Researcher: An aspartate on a strand of the target sits amid contacts from all three binding loops of our nanobody. The target is a DUF1292 domain-containing protein from Paenibacillaceae.

Target sequence: MSVSITEAAMRRDAEGNYVGRTVFTLEGHAAHYEITFFSKKGKEWDYSLSFAGESGNEEQILELDAKLEEDDELFDRLLDAALDAEESDS

Starting nanobody, numbered sequentially along the chain: QVQLQESGGGLVQAGGSLRLSCTTSGFTSDNFNVSWFRQAPGEEREFVGRIRVFTGRTRYADSVKGRFTISRDNAKNTFYLQMNSLKTEDTAVYYCAALDFETPRLYWGQGTQVTVSS

A model of the two together, with the target as the first chain:
Amino acid sequence: MSVSITEAAMRRDAEGNYVGRTVFTLEGHAAHYEITFFSKKGKEWDYSLSFAGESGNEEQILELDAKLEEDDELFDRLLDAALDAEESDS
Amino acid sequence: QVQLQESGGGLVQAGGSLRLSCTTSGFTSDNFNVSWFRQAPGEEREFVGRIRVFTGRTRYADSVKGRFTISRDNAKNTFYLQMNSLKTEDTAVYYCAALDFETPRLYWGQGTQVTVSS
């Protein structure tokens, strides 16, 4: 699956938690997606997937969410983009 | 205010089953995930499983796959952890946690003890 990352960021909140964000597009999908990352210690990550801006096809976003749970390479690519943005921002 | 309360812990024999509940209140949207963690004495909290409330999709740690199942009762905002084929190494305090992506903020329950005897 071809992914194109258009924005990425990672910050620490007041309690030291990691809060990340990656905006991306996928080949064959018209919508822009946003994935938000959260971790207390940077070891285990949770996420929420949404449309970035205009709502797109709901069936496609649900399929993408399922793929993110199964495809560690895709997940890690999106997360690494956000993590790399923190190193640049610090 | 967001609140989480676990219940259903107790003593069970190895090979047995137990269902934990996590009752949630105070969320204003479905943009949150509920996770179960566990912690044995002297150890760090270990991820057990998660349900994405928006999609209903679940994910589990390898150590519990095929034995534990997370489900939701939408009418009551209650999340369940069904634990089957329990082993002594499953003995721990089990916590539910909710990550509210509106803030974002992580909320924890108080924990419920599960003890699996041989």

Modeller: That aspartate is D46. Nearby, the target offers sheet residues V19 and F38, and a helix bearing L62, D65 and E69. Every structure and binding outcome here is computed, with no assay behind it.

Researcher: Each step substitutes binder residues in the parent sequence, the best design so far. Take N to S at position 31 and P to V at position 104. N31 hydrogen-bonds to target S48, while P104 rests on target V19 and F38. Upgrade or downgrade?

Modeller: Neither; a predicted sideways move. S31 only grazes target S48, V104 meets target V19 and T36, and binder F47 and R50 pick up target E44. Gains and losses may cancel, and the parent sequence stays.

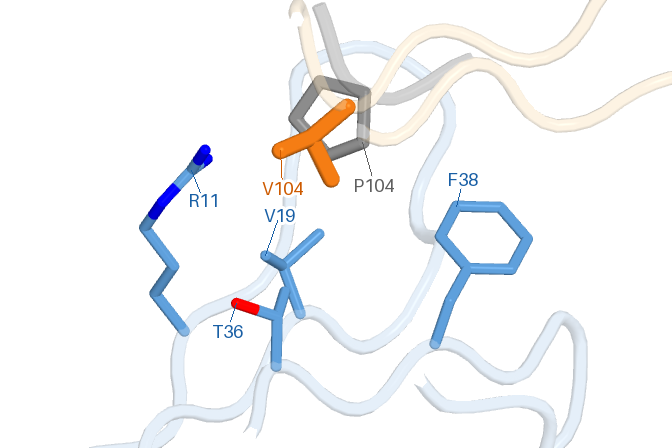
P to V at position 104 beside target R11, V19, T36 and F38, with the old side chain gray, the new orange and target residues blue. In every panel, a dashed line is a polar contact in that particular model; the text follows the consensus of the predictions, so the two can differ.

Researcher: Is F to E at position 54 favourable or unfavourable? This CDR2 phenylalanine has no consistent target contact.

Modeller: Unfavourable, as predicted, with no reliable pose to explain why. Another carboxylate may be unwelcome near the acidic target helix.

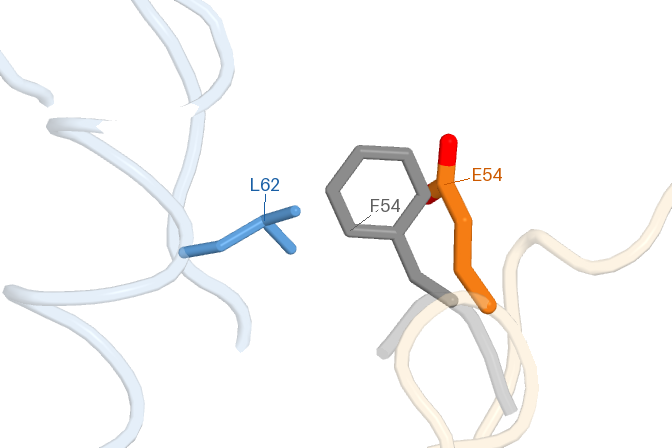
F to E at position 54, overlaid on the earlier pose near target L62.

Researcher: Consider T to F at position 55, E to R at position 102 and P to L at position 104. T55 touches target L62 and D65, E102 nothing steadily, and P104 target V19 and F38. Gain, loss or wash?

Modeller: A large predicted gain, and all three enter the parent sequence. F55 covers the same helix residues, R102 stays free and L104 keeps target V19. Binder F47 and R50 gain target E44, although binder R52 loses bonds to target D46 and Y47. The ring plausibly buries more surface, but this step cannot apportion credit.

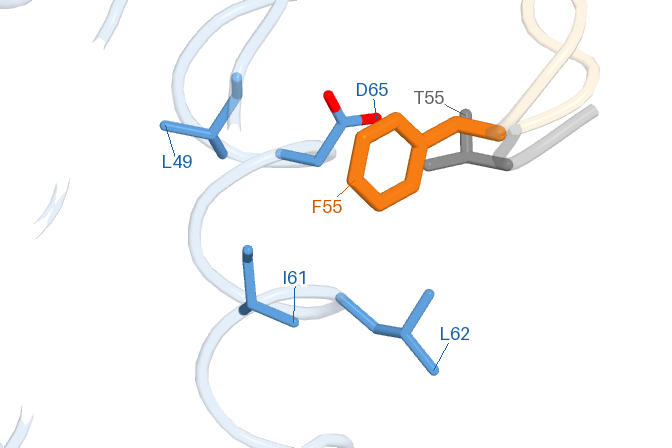
T to F at position 55 beside target L49, I61, L62 and D65.

Researcher: How well does it bind after N to D at position 33, S to T at position 35 and L to K at position 104? N33 hydrogen-bonds to target D46 and the Y47 backbone, S35 grazes that aspartate, and L104 contacts target V19.

Modeller: Probably far less well; the prediction finds no convincing pose. Binder D33 could repel target D46, and binder K104 target R11, though neither is isolated.

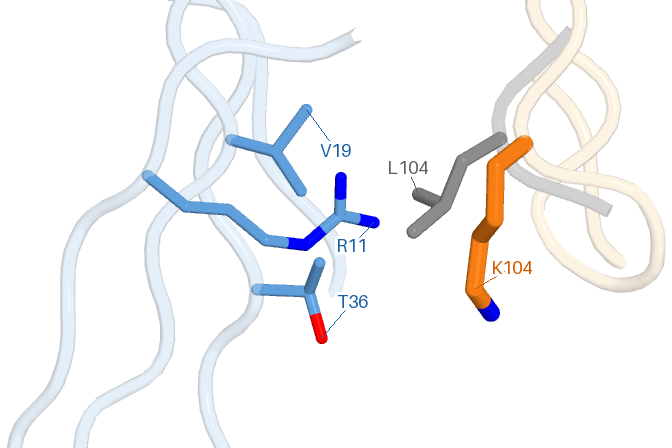
L to K at position 104, overlaid on the earlier pose near target R11, V19 and T36.

Researcher: Binder R50 forms salt bridges with target E44 and D46. Is R to K at position 50 an upgrade or a downgrade?

Modeller: A predicted downgrade. K50 bridges only to target D46, and binder F47 and R59 also lose target E44. Lysine keeps the charge but probably cannot span both acids as arginine's broad tip does.

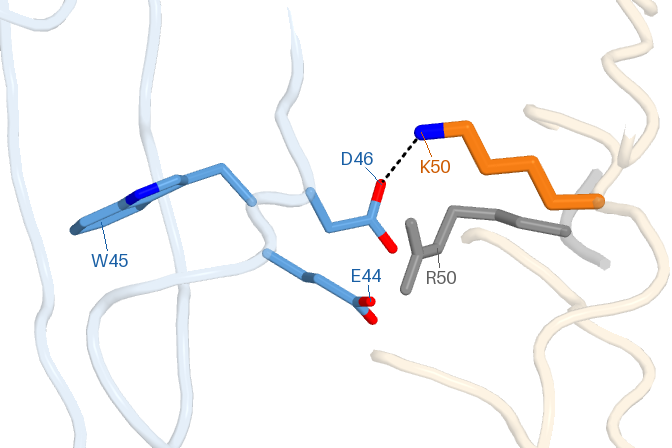
R to K at position 50 beside target E44, W45 and D46.

Researcher: In CDR3, L106 lies against target F38 and K40. Is L to E at position 106 favourable or unfavourable?

Modeller: Favourable in the prediction, so it joins the parent sequence. E106 gives up target F38 but adds a salt bridge to target K40. Complementing that loop's charge seems worth more than the hydrophobic contact.

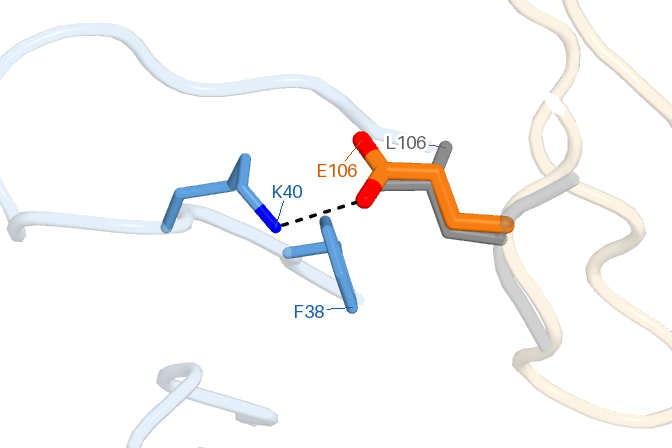
L to E at position 106 beside target F38 and K40.

Researcher: Binder L104 now just brushes target R11, V19, T36 and F38. L to R at position 104: gain, loss or wash?

Modeller: A large computed loss. R104 leans on target V19, while binder R50 loses its bridge to target E44. A positive charge probably suits neither this partly hydrophobic patch nor neighbouring target R11.

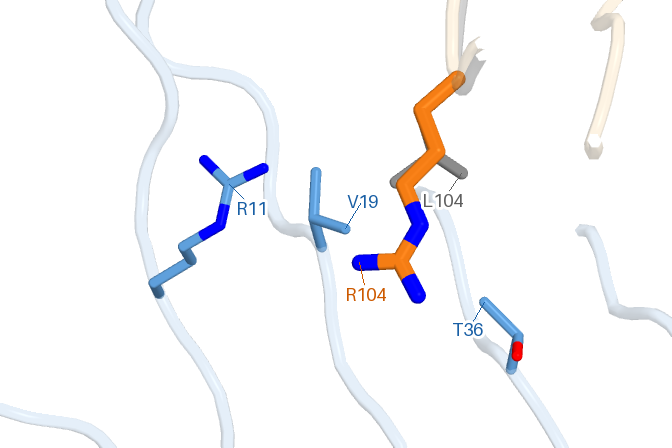
L to R at position 104 beside target R11, V19 and T36.

Researcher: How does it bind after F to Y at position 55 and R to D at position 57? F55 covers target I61, L62 and D65. R57 lies along that helix, bonding to target D65 and the L62 backbone.

Modeller: Probably much less well, with no dependable pose predicted. Charge reversal beside an acidic helix is a likely cause, though tyrosine's hydroxyl could contribute.

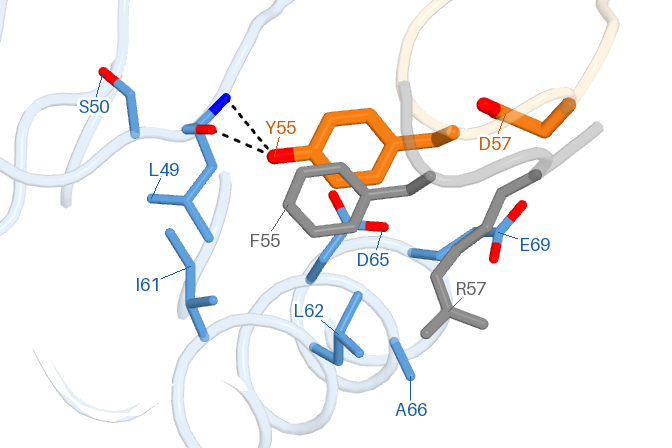
F to Y at position 55 and R to D at position 57 near target L62, D65 and E69.

Researcher: Take R to Y at position 50 and L to D at position 99. R50 pairs with target E44 and D46; L99 sits against target F38 and D46. Upgrade or downgrade?

Modeller: A steep predicted downgrade, leaving the pose uncertain. Removing a positive charge and adding a negative one beside target D46 probably creates repulsion.

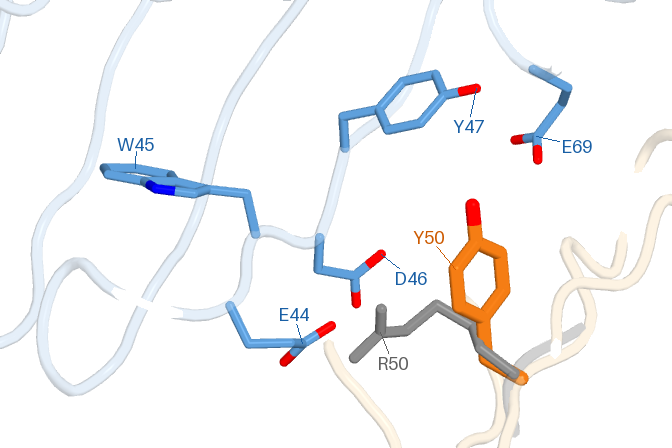
R to Y at position 50, overlaid on the earlier pose near target E44, D46 and E69.

Researcher: Now R to M at position 52, R to H at position 59 and L to W at position 104. R52 bonds to target Y47, D65 and E69, R59 grazes that glutamate, and L104 skims the sheet. Favourable or unfavourable?

Modeller: Strongly unfavourable by prediction, without a trustworthy pose. Methionine cannot replace those salt bridges, and tryptophan may crowd the sheet, but their effects are inseparable here.

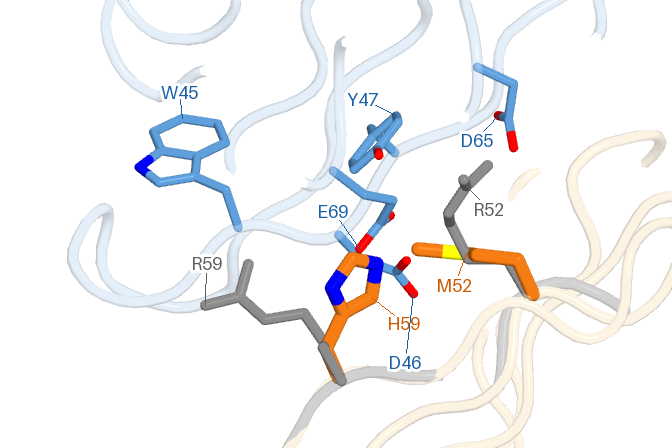
R to M at position 52 and R to H at position 59, overlaid on the earlier pose near target Y47, D65 and E69.

Researcher: What about R to F at position 57, F to T at position 101 and E to W at position 106? R57 bridges to target D65, F101 spans target T36, D46, Y47 and S48, and E106 pairs with target K40. Gain, loss or wash?

Modeller: A heavy predicted loss, and no clear pose emerges. Losing both charge pairs and the ring on the sheet could weaken several regions at once.

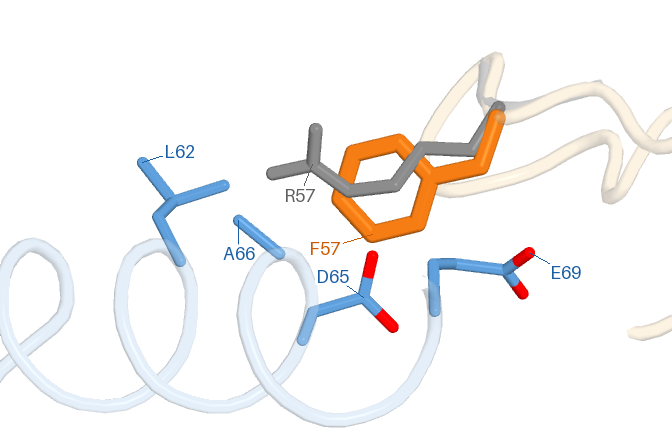
R to F at position 57, overlaid on the earlier pose near target L62, D65, A66 and E69.

Researcher: How well does it bind after F to T at position 55 and L to I at position 104? F55 contacts target I61, L62 and D65, while L104 only skims the sheet.

Modeller: Far less well, the prediction suggests. T55 hydrogen-bonds to target D65 but misses I61, and binder R57 loses several helix contacts. I104 settles against target V19 and F38. Reduced helix coverage looks the likelier cause.

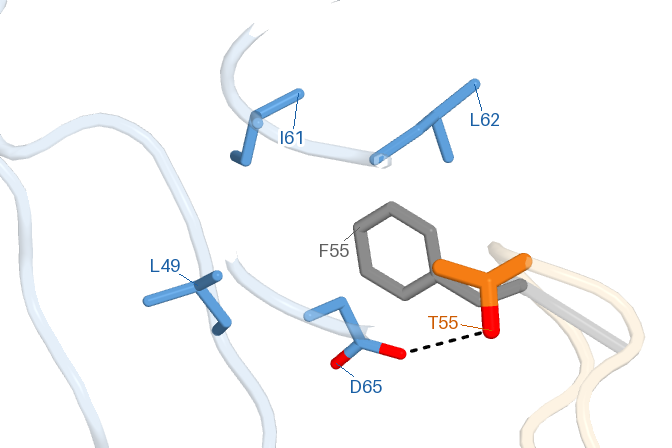
F to T at position 55 near target L49, I61, L62 and D65.

Researcher: And L to I at position 104 alone, replacing that lightly touching leucine: upgrade or downgrade?

Modeller: Neither; predicted binding is about level, so leucine stays. I104 again meets target V19 and F38. Isoleucine appears tolerated, which points to binder T55 for the previous step's loss.

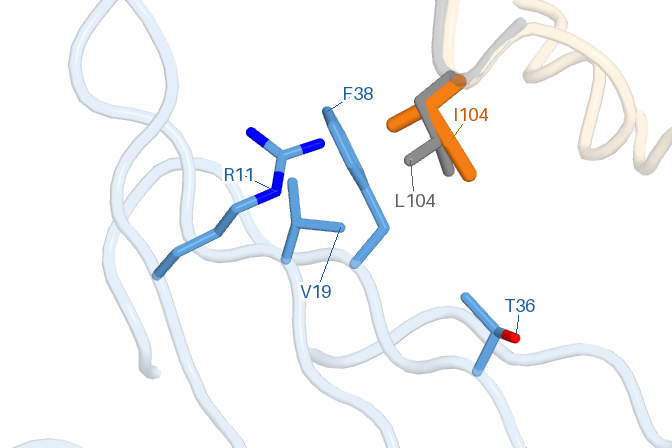
L to I at position 104 beside target R11, V19, T36 and F38.

Researcher: Is F to T at position 55 with R to G at position 57 favourable or unfavourable? Both old side chains lie on the target helix, sharing L62 and D65.

Modeller: Unfavourable, as modelled. T55 hydrogen-bonds to target D65, which G57 hardly reaches. Lost helix packing probably matters, but the contacts do not explain why this drop is milder than the earlier one with T55.

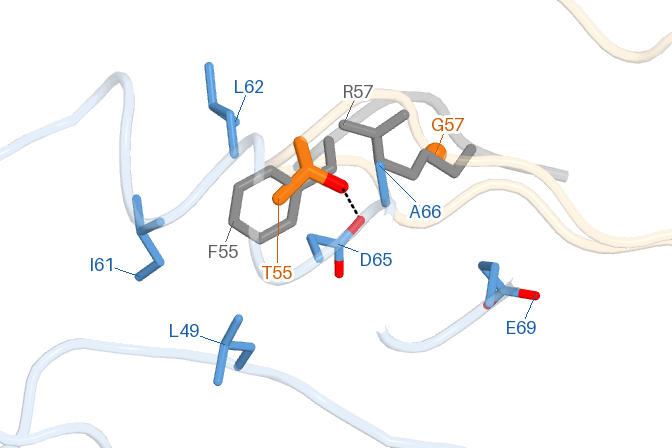
F to T at position 55 and R to G at position 57 near target L62, D65 and E69.

Researcher: Consider S to R at position 35 and R to E at position 102. S35 grazes target D46, and R102 has no lasting target partner. Gain, loss or wash?

Modeller: A predicted gain, and both enter the parent sequence. R35 still only grazes target D46, and E102 remains free. Binder R50 switches from target E44 and D46 to E69, whose backbone now accepts a hydrogen bond from binder R59. The benefit may be indirect, and neither substitution can claim it alone.

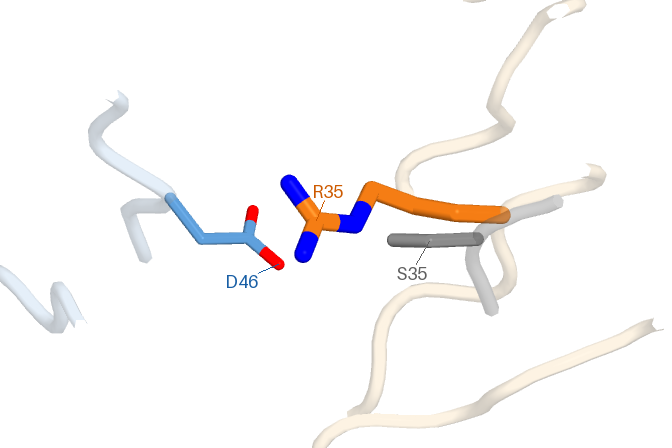
S to R at position 35 beside target D46.

Researcher: How does it bind after N to L at position 33 and F to Q at position 55? N33 bonds to target D46 and the Y47 backbone; F55 now covers target L49, I61, L62 and D65.

Modeller: Predicted binding is much weaker. L33 touches target D46 without hydrogen bonds, and Q55 keeps only target D65. Each side chain seems mismatched, one too greasy for a polar spot, the other too polar for a greasy one.

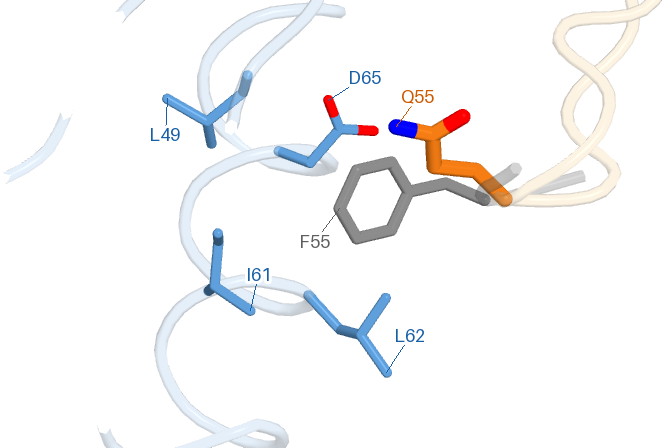
F to Q at position 55 beside target L49, I61, L62 and D65.

Researcher: Take R to Y at position 35 and R to G at position 52. R35 brushes target D46, while R52 engages target Y47, D65 and E69. Upgrade or downgrade?

Modeller: A major predicted downgrade, with the pose unresolved. Glycine presumably removes a link to both strand and helix, though the tyrosine may also cost something.

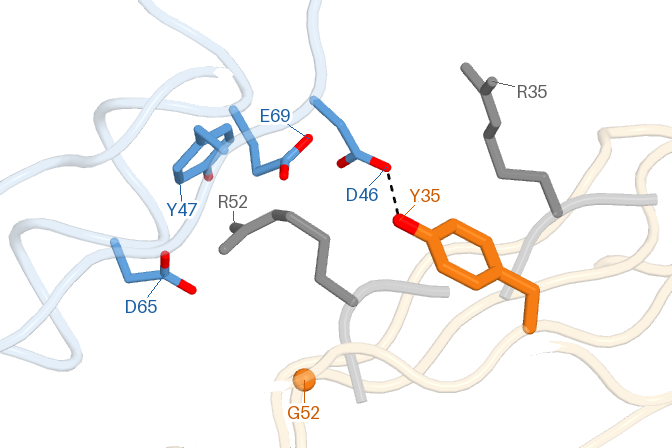
R to G at position 52 and R to Y at position 35 near target D46, Y47, D65 and E69.

Researcher: Is N to A at position 33 with R to M at position 50 favourable or unfavourable? N33 hydrogen-bonds to target D46 and Y47, and R50 pairs with target E69.

Modeller: Very unfavourable in the prediction, and the binder shifts. A33 has no stable contact, M50 scarcely reaches target D46, and binder R59 loses its backbone bond. The lost polar groups probably help position the nanobody.

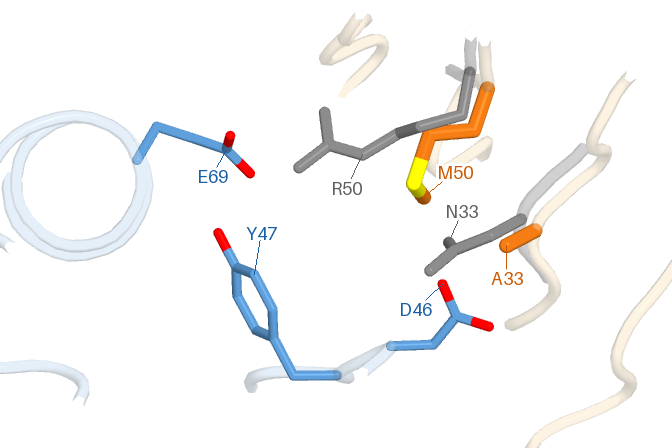
N to A at position 33 and R to M at position 50 near target D46, Y47 and E69.

Researcher: F to T at position 55 and T to P at position 103: gain, loss or wash? F55 covers target L49, I61, L62 and D65; T103 has no regular contact.

Modeller: A large predicted loss. T55 retains only target D65, P103 stays unengaged, and binder R52 and R57 lose hydrogen bonds. This fits the other T55 variants, although proline could also distort CDR3.

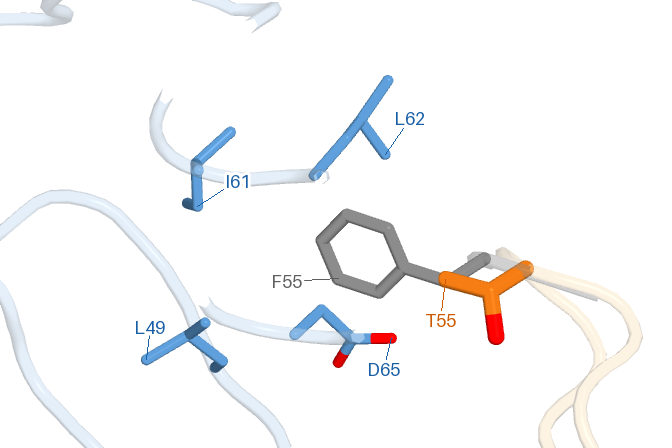
F to T at position 55 alongside target L49, I61, L62 and D65.

Researcher: Which design comes out best?

Modeller: The one with S to R at position 35, T to F at position 55, P to L at position 104 and L to E at position 106. Position 102 is glutamate again. Its modelled interface is confident, and predicted binding is far better than at the start.

Its sequence: QVQLQESGGGLVQAGGSLRLSCTTSGFTSDNFNVRWFRQAPGEEREFVGRIRVFFGRTRYADSVKGRFTISRDNAKNTFYLQMNSLKTEDTAVYYCAALDFETLREYWGQGTQVTVSS

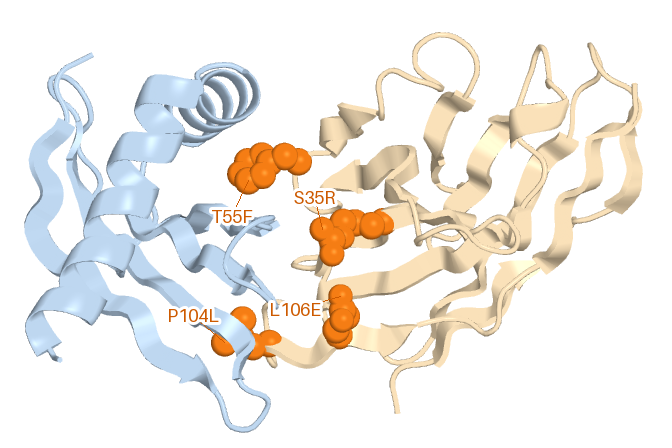
The final complex, with the target pale blue, the binder pale orange and side chains that differ from the start as orange spheres.

Researcher: What does this target want from a binder?

Modeller: The predictions favour phenylalanine at binder position 55, over target L49, I61 and L62, with arginines at 50, 52, 57 and 59 facing the acidic patch of target D65 and E69. On the sheet, they favour binder N33 for hydrogen bonds and L99 and F101 for packing, though that evidence comes from combined substitutions. Binder E106 complements target K40, and position 104 accepts leucine or isoleucine.

They disfavour polar replacements at binder position 55, lysine at 50, positive charge at 104, and new acids facing the target's aspartates and glutamates.